Engineer: A methionine on the target, a helix-turn-helix transcriptional regulator from Gordonibacter sp., lies against helices 1 and 4 of an 87-residue minibinder.

The target sequence is: MLTIAAVFALNESTFAQRRIFADLDLSMPEQSMFASIDAGCTTLGQQRGLTTREVEVLQLLCKGRSTSYIAESLFISENTVRSHAKHIYAKLDVHSKQKILDLIAAH

The starting binder is: PLSPRLRQAIEELLWILNQIDDPGLERERRRAAAGTRRILAEDRDDRAAIRELVRQAIDLVERYSGMSPKLKEKMISFLEKLRAALA

Computed backbone of the complex, before any changes:
Amino acid sequence: MLTIAAVFALNESTFAQRRIFADLDLSMPEQSMFASIDAGCTTLGQQRGLTTREVEVLQLLCKGRSTSYIAESLFISENTVRSHAKHIYAKLDVHSKQKILDLIAAH
Amino acid sequence: PLSPRLRQAIEELLWILNQIDDPGLERERRRAAAGTRRILAEDRDDRAAIRELVRQAIDLVERYSGMSPKLKEKMISFLEKLRAALA
Repeated sequence: MLTIAAVFALNESTFAQRRIFADLDLSMPEQSMFASIDAGCTTLGQQRGLTTREVEVLQLLCKGRSTSYIAESLFISENTVRSHAKHIYAKLDVHSKQKILDLIAAH
Repeated sequence: PLSPRLRQAIEELLWILNQIDDPGLERERRRAAAGTRRILAEDRDDRAAIRELVRQAIDLVERYSGMSPKLKEKMISFLEKLRAALA
């Protein structure tokens, strides 16, 4: 039924499939939307005087993460997240996340 | 099962659909988002289904007037690259 050669050929086919999946992964968009958001938030933070912690909060806000998710991710309270968000909006002089996304997309 | 990179790309597809806030597009947006969530939940690499969801997302982003041209351009570029990778 299955010979040693057939088992080896099946194993090589499996390795070829893994290589195909690896090539597909490499052909996925090099600049993911989330990586682009992270980089844009960092640049915007540098331009507008955001602290490192404020940039971290901004990145998660732009990805649509909830206050509770951000609090858990950064090991801070939800009230602290809200305080950071208030300061971020003030420093960026914006009133909505959509305007932040537009600023990031502009560079 | 979805590879890690493909799963992240589908999560980013869902994020894009969630940025569309237009009552006239809401039924289509909701349907595309539900299909995208189903792919993630089933964790099955259904390339044809994913390609169709990407096509629907491109159509929605092109029709949505509520984001800046530059943001729209970035989303379309990502979606087109994702579609090409699934071919």

What surrounds that methionine?

Analyst: Target Met33 meets binder Glu12 and Trp15 from helix 1, and Phe78 from helix 4. All structures and binding effects here are computed, and would need experiments to confirm them. Each trial modifies the parent sequence, meaning the best design so far.

Engineer: What does R5K+F78Y do?

Analyst: Predicted binding is essentially unchanged, so neither substitution is kept. In helix 1, Arg5 grazes target Asp25 and Met28, whereas lysine settles against Asp25. Tyr78 retains phenylalanine's contacts with target Pro29 and Met33 and adds Ser32, without evident benefit.

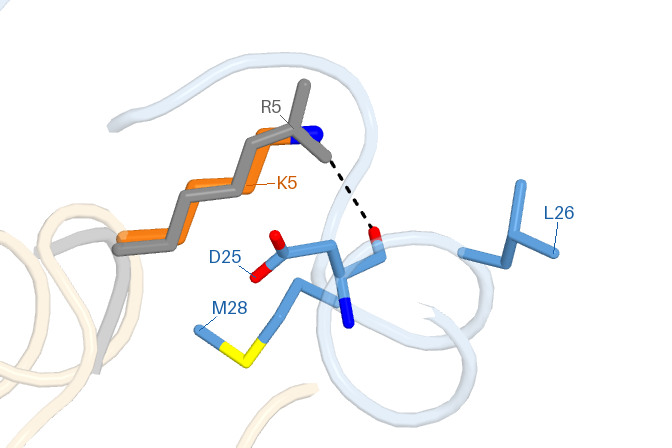
R5K near target Asp25 and Met28, with the old side chain gray, the new one orange and target residues blue. Each close-up shows one of several predicted models, with close polar atoms joined by dashes; some don't hold up in repeat predictions, and the text doesn't count them.

Engineer: And K70S+K74M, in helix 4?

Analyst: It outperforms in silico and becomes the parent sequence. Both positions still touch target Ala105, but Met74 also reaches target Met33, and binder Lys81 picks up target Glu30. An uncharged, flexible chain plausibly suits the hydrophobic Met33 surface better than lysine, though neither substitution is tested alone.

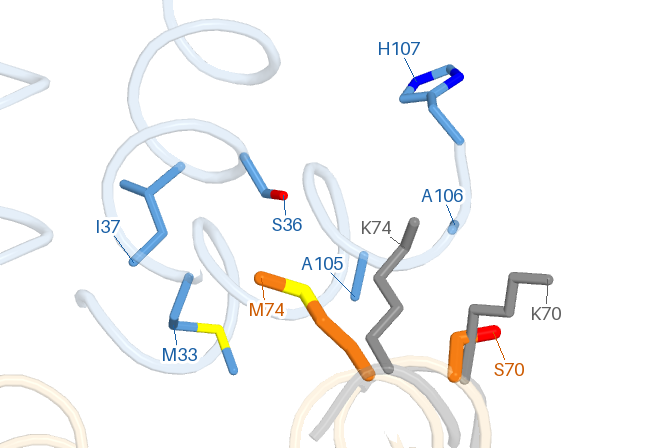
K70S+K74M beside target Met33, Ala105 and Ala106.

Engineer: How does E12D+M75N fare?

Analyst: It is predicted to diminish binding sharply and is dropped. In the parent sequence, Glu12 hydrogen-bonds to target Ser32 and the Phe34 backbone, while Met75 in helix 4 rests on target Met33. The variant cannot be placed reliably. Aspartate may be too short for those bonds, but asparagine could also contribute.

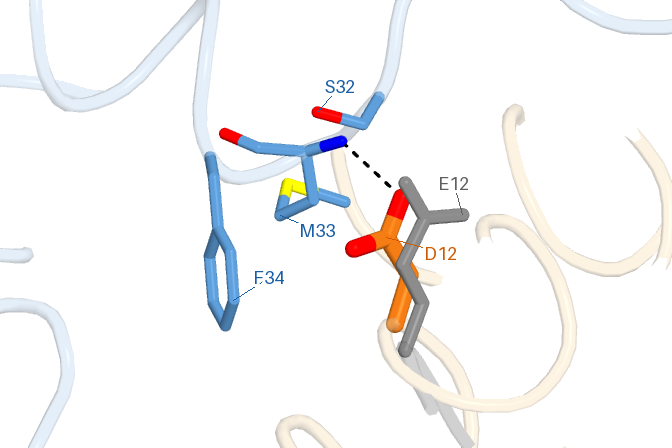
E12D with target Ser32, Met33 and Phe34.

Engineer: What about L82Y alone?

Analyst: This substitution is predicted to boost binding and is carried forward. Leu82 in helix 4 only brushes target Met28, while tyrosine lies against Met28 and Pro29, probably because its broad ring covers more of that nonpolar patch. Binder Ser3 and Arg5 also gain hydrogen bonds to target Asp25, the latter through its backbone.

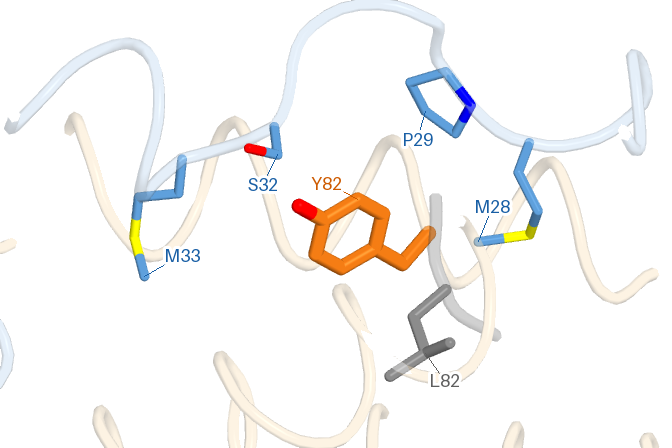
L82Y beside target Met28 and Pro29.

Engineer: What happens with L71M+A85I?

Analyst: It underperforms badly in silico and is discarded. Met71 touches target Leu101 and Ala105 as leucine does, but farther along helix 4, Ile85 loses alanine's contact with target Met28. The hydrogen bonds to target Asp25 disappear too. A branched side chain may fit poorly at position 85, although either substitution could be responsible.

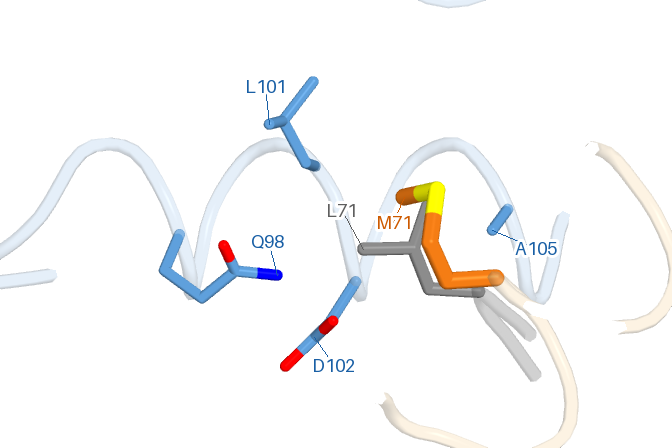
L71M among target Leu101, Asp102 and Ala105.

Engineer: And L6E+E12L, in helix 1?

Analyst: The pair is predicted to diminish binding greatly, so the parent sequence stays. No dependable complex emerges. The old contacts suggest mismatched chemistry: a charge replaces Leu6 against hydrophobic target Met28, and leucine cannot reproduce Glu12's hydrogen bonds to target Ser32 and the Met33 and Phe34 backbone.

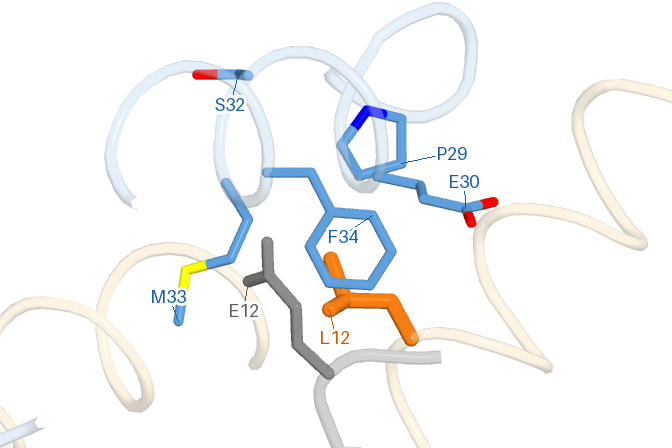
E12L near target Ser32, Met33 and Phe34.

Engineer: How does L71E+F78Y compare?

Analyst: In silico it underperforms severely and is set aside. Binder Leu71 normally sits against target Leu101 and Ala105, and Phe78 against target Ser32, Met33 and Ser36; the variant's placement is uncertain. Since Tyr78 is tolerated in the first trial, putting a charge on the nonpolar Leu101 patch is the likelier cause.

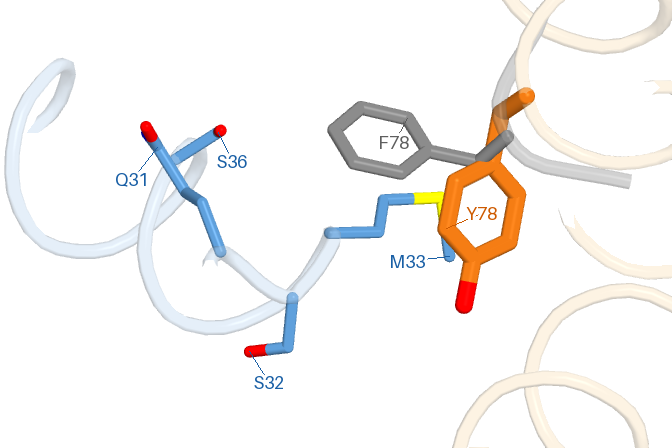
F78Y near target Ser32, Met33 and Ser36, with the variant laid onto the earlier design's pose.

Engineer: What does L6I+L71I give?

Analyst: It is predicted to diminish binding, so both leucines remain. Ile6 loses steady contact with target Met28, while Ile71 keeps target Leu101 but trades Ala105 for Asp102. Isoleucine is similarly hydrophobic but branches nearer the backbone, so shape seems to matter at one or both positions.

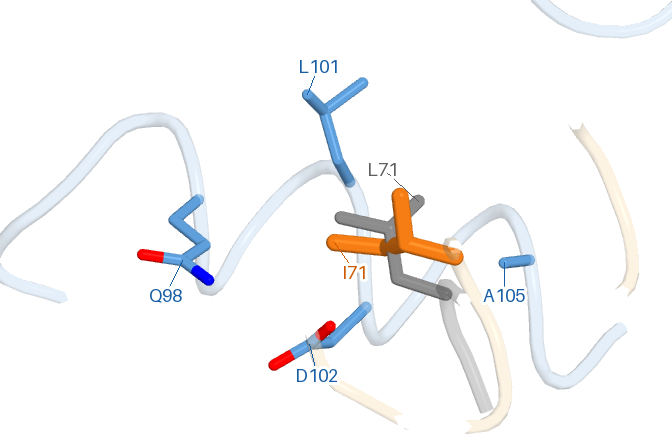
L71I with target Leu101, Asp102 and Ala105.

Engineer: And R5F+L6R?

Analyst: That trial underperforms in silico and is not retained. In the parent sequence, Arg5 hydrogen-bonds to the target backbone at Asp25 and Met28, and Leu6 leans on Met28. Neither replacement holds a steady contact, and the binder shifts. Phenylalanine cannot donate those bonds, and arginine probably suits the methionine less than leucine does.

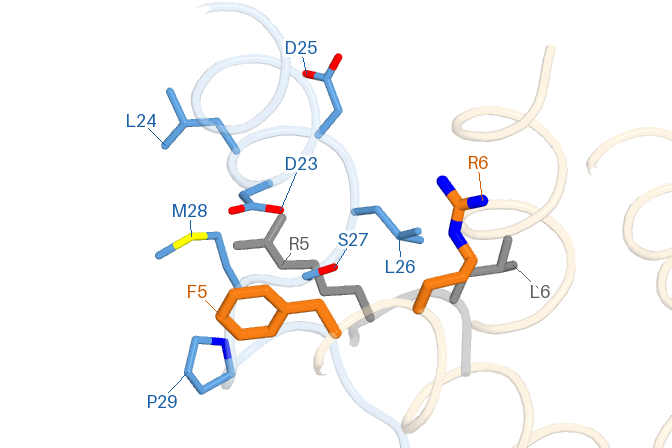
R5F+L6R beside target Asp25, Met28 and Pro29.

Engineer: What comes of Q8L+I39A?

Analyst: It is predicted to boost binding, and both substitutions enter the parent sequence. Gln8 in helix 1 skims target Ser32 and Phe34, whereas leucine nestles against them, offering the aromatic ring a nonpolar partner. Binder position 39, in helix 2, has no steady target contact either way. Leu8 is the more obvious explanation, but an indirect effect of Ala39 remains possible.

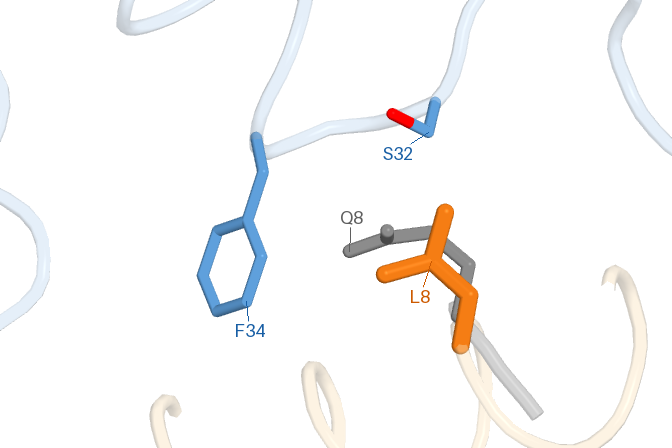
Q8L with target Ser32 and Phe34.

Engineer: How about I16L?

Analyst: It performs about the same in silico, so Ile16 stays in helix 1. Leucine loosens the contact with target Met33. Binder Leu79 and Tyr82 gain contact with that methionine as Trp15 and Met74 lose it, so the changes may cancel.

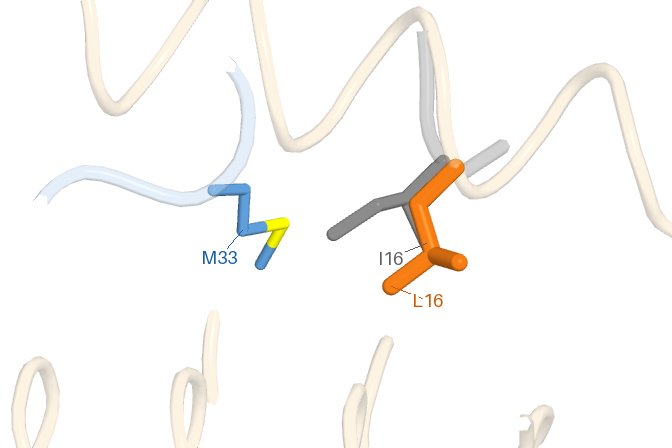
I16L beside target Met33.

Engineer: What is the effect of F78L+K81N?

Analyst: It underperforms by a wide margin in silico and is dropped. Binder Phe78 spans target Pro29, Ser32, Met33 and Ser36, but leucine reaches only Met33. Asn81 touches target Pro29 just as lysine does, which points to the missing ring without proving it responsible.

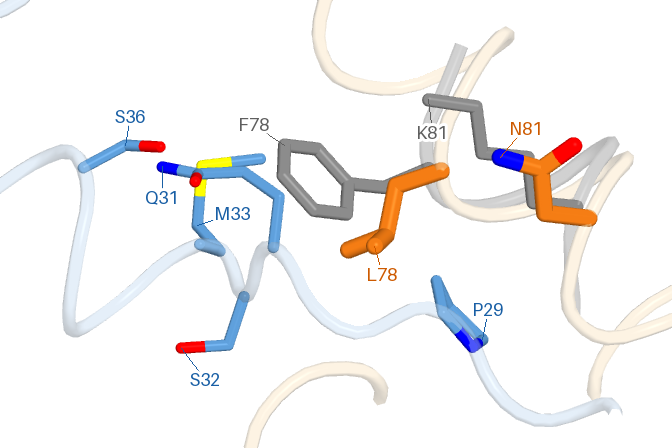
F78L+K81N near target Pro29, Ser32, Met33 and Ser36.

Engineer: And L8W+M74L?

Analyst: These are predicted to diminish binding substantially, and neither is kept. Trp8 fails to maintain leucine's contacts with target Ser32 and Phe34, perhaps because it is too bulky. Leu74 keeps target Ala105 but loses Met33, suggesting that methionine's longer reach is useful.

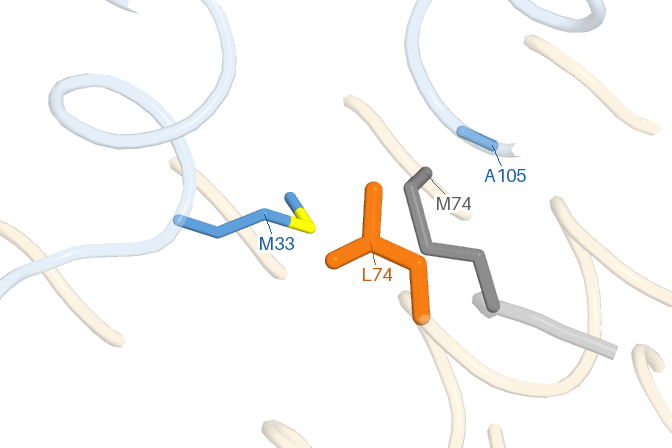
M74L with target Met33 and Ala105.

Engineer: Where does E12K+M75Y land?

Analyst: It heavily underperforms the parent sequence in silico and is discarded. Lysine reverses the charge where Glu12 accepts hydrogen bonds from the target backbone, and tyrosine adds bulk where Met75 lightly meets target Met33. Either could be disruptive, but the modelled arrangement is too uncertain to show new contacts.

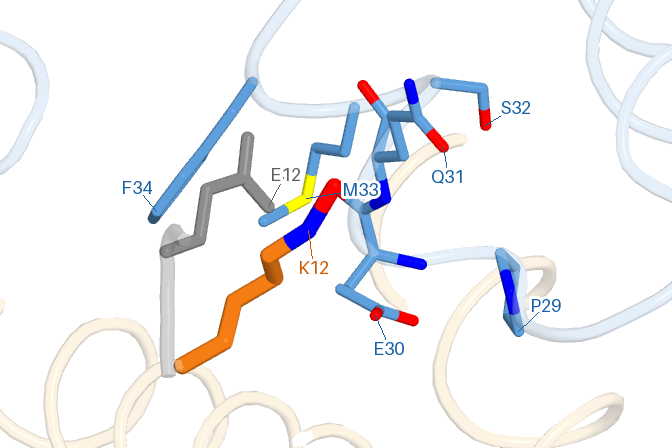
E12K beside target Ser32, Met33 and Phe34.

Engineer: What about F78Y+A85F?

Analyst: Predicted binding holds level, leaving the parent sequence in place. Tyr78 gains a hydrogen bond to the backbone of target Gln31 but gives up Ser36. Phe85 touches target Ser27 and Met28, as alanine does, so size alone is unlikely to explain the lost contact with Ile85.

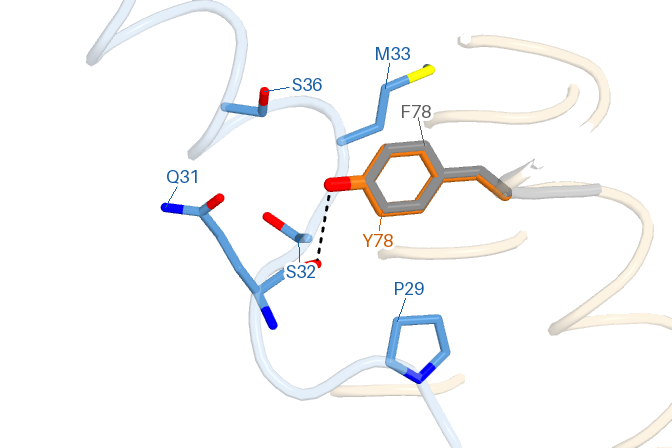
F78Y near target Gln31, Met33 and Ser36, with the old binder laid onto the new pose.

Engineer: And R5E+E12D?

Analyst: It is predicted to diminish binding steeply and is not adopted. Glu5 retains only target Met28, losing arginine's contacts with Asp25 and Ser32 and its current hydrogen bond to the Pro29 backbone; Asp25 may repel it. Asp12 still bonds to the target's Met33 backbone, but no longer to Ser32 or the Phe34 backbone, consistent with insufficient reach. The trial cannot separate these losses.

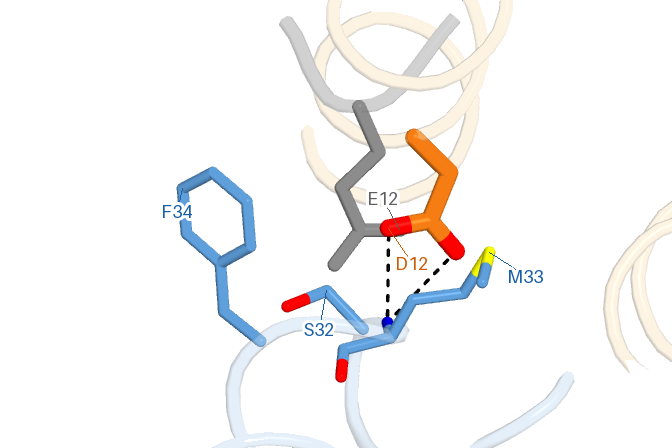
E12D among target Ser32, Met33 and Phe34.

Engineer: Which design is best overall?

Analyst: The one carrying Q8L+I39A+K70S+K74M+L82Y, which far outperforms the starting binder in silico and has a confidently predicted interface.

Its sequence is: PLSPRLRLAIEELLWILNQIDDPGLERERRRAAAGTRRALAEDRDDRAAIRELVRQAIDLVERYSGMSPSLKEMMISFLEKYRAALA

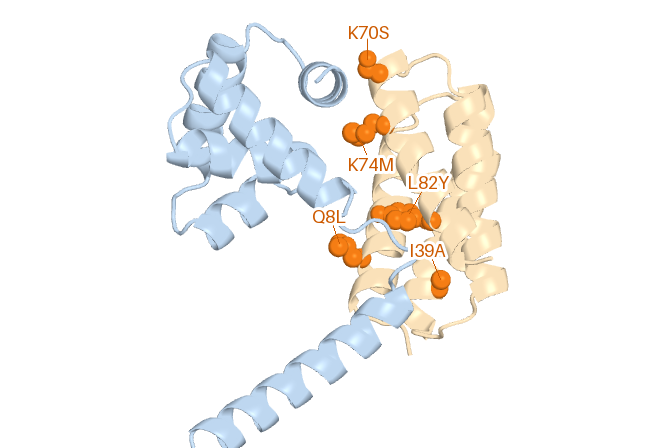
The whole final complex, with the target pale blue, the binder pale orange and side chains that differ from the start as orange spheres.

Engineer: What does this target want from a binder?

Analyst: The predictions favor nonpolar coverage of target Met28, Met33 and Phe34, with hydrogen bonds to the nearby backbone. On binder helix 1, that means glutamate at 12, leucines at 6 and 8, and arginine or perhaps lysine at 5. Binder Trp15 reaches from target Met33 and Phe34 to Lys63 and Leu101, though no trial tests it.

On helix 4, they favor phenylalanine or tyrosine at 78, tyrosine at 82, leucine at 71, and methionine at 74 bridging target Met33 and Ala105. With the caution that the evidence comes from paired substitutions, they argue against replacing binder Glu12, placing charge or isoleucine at 6 or 71, putting an acid at 5 or tryptophan at 8, and removing the ring at 78.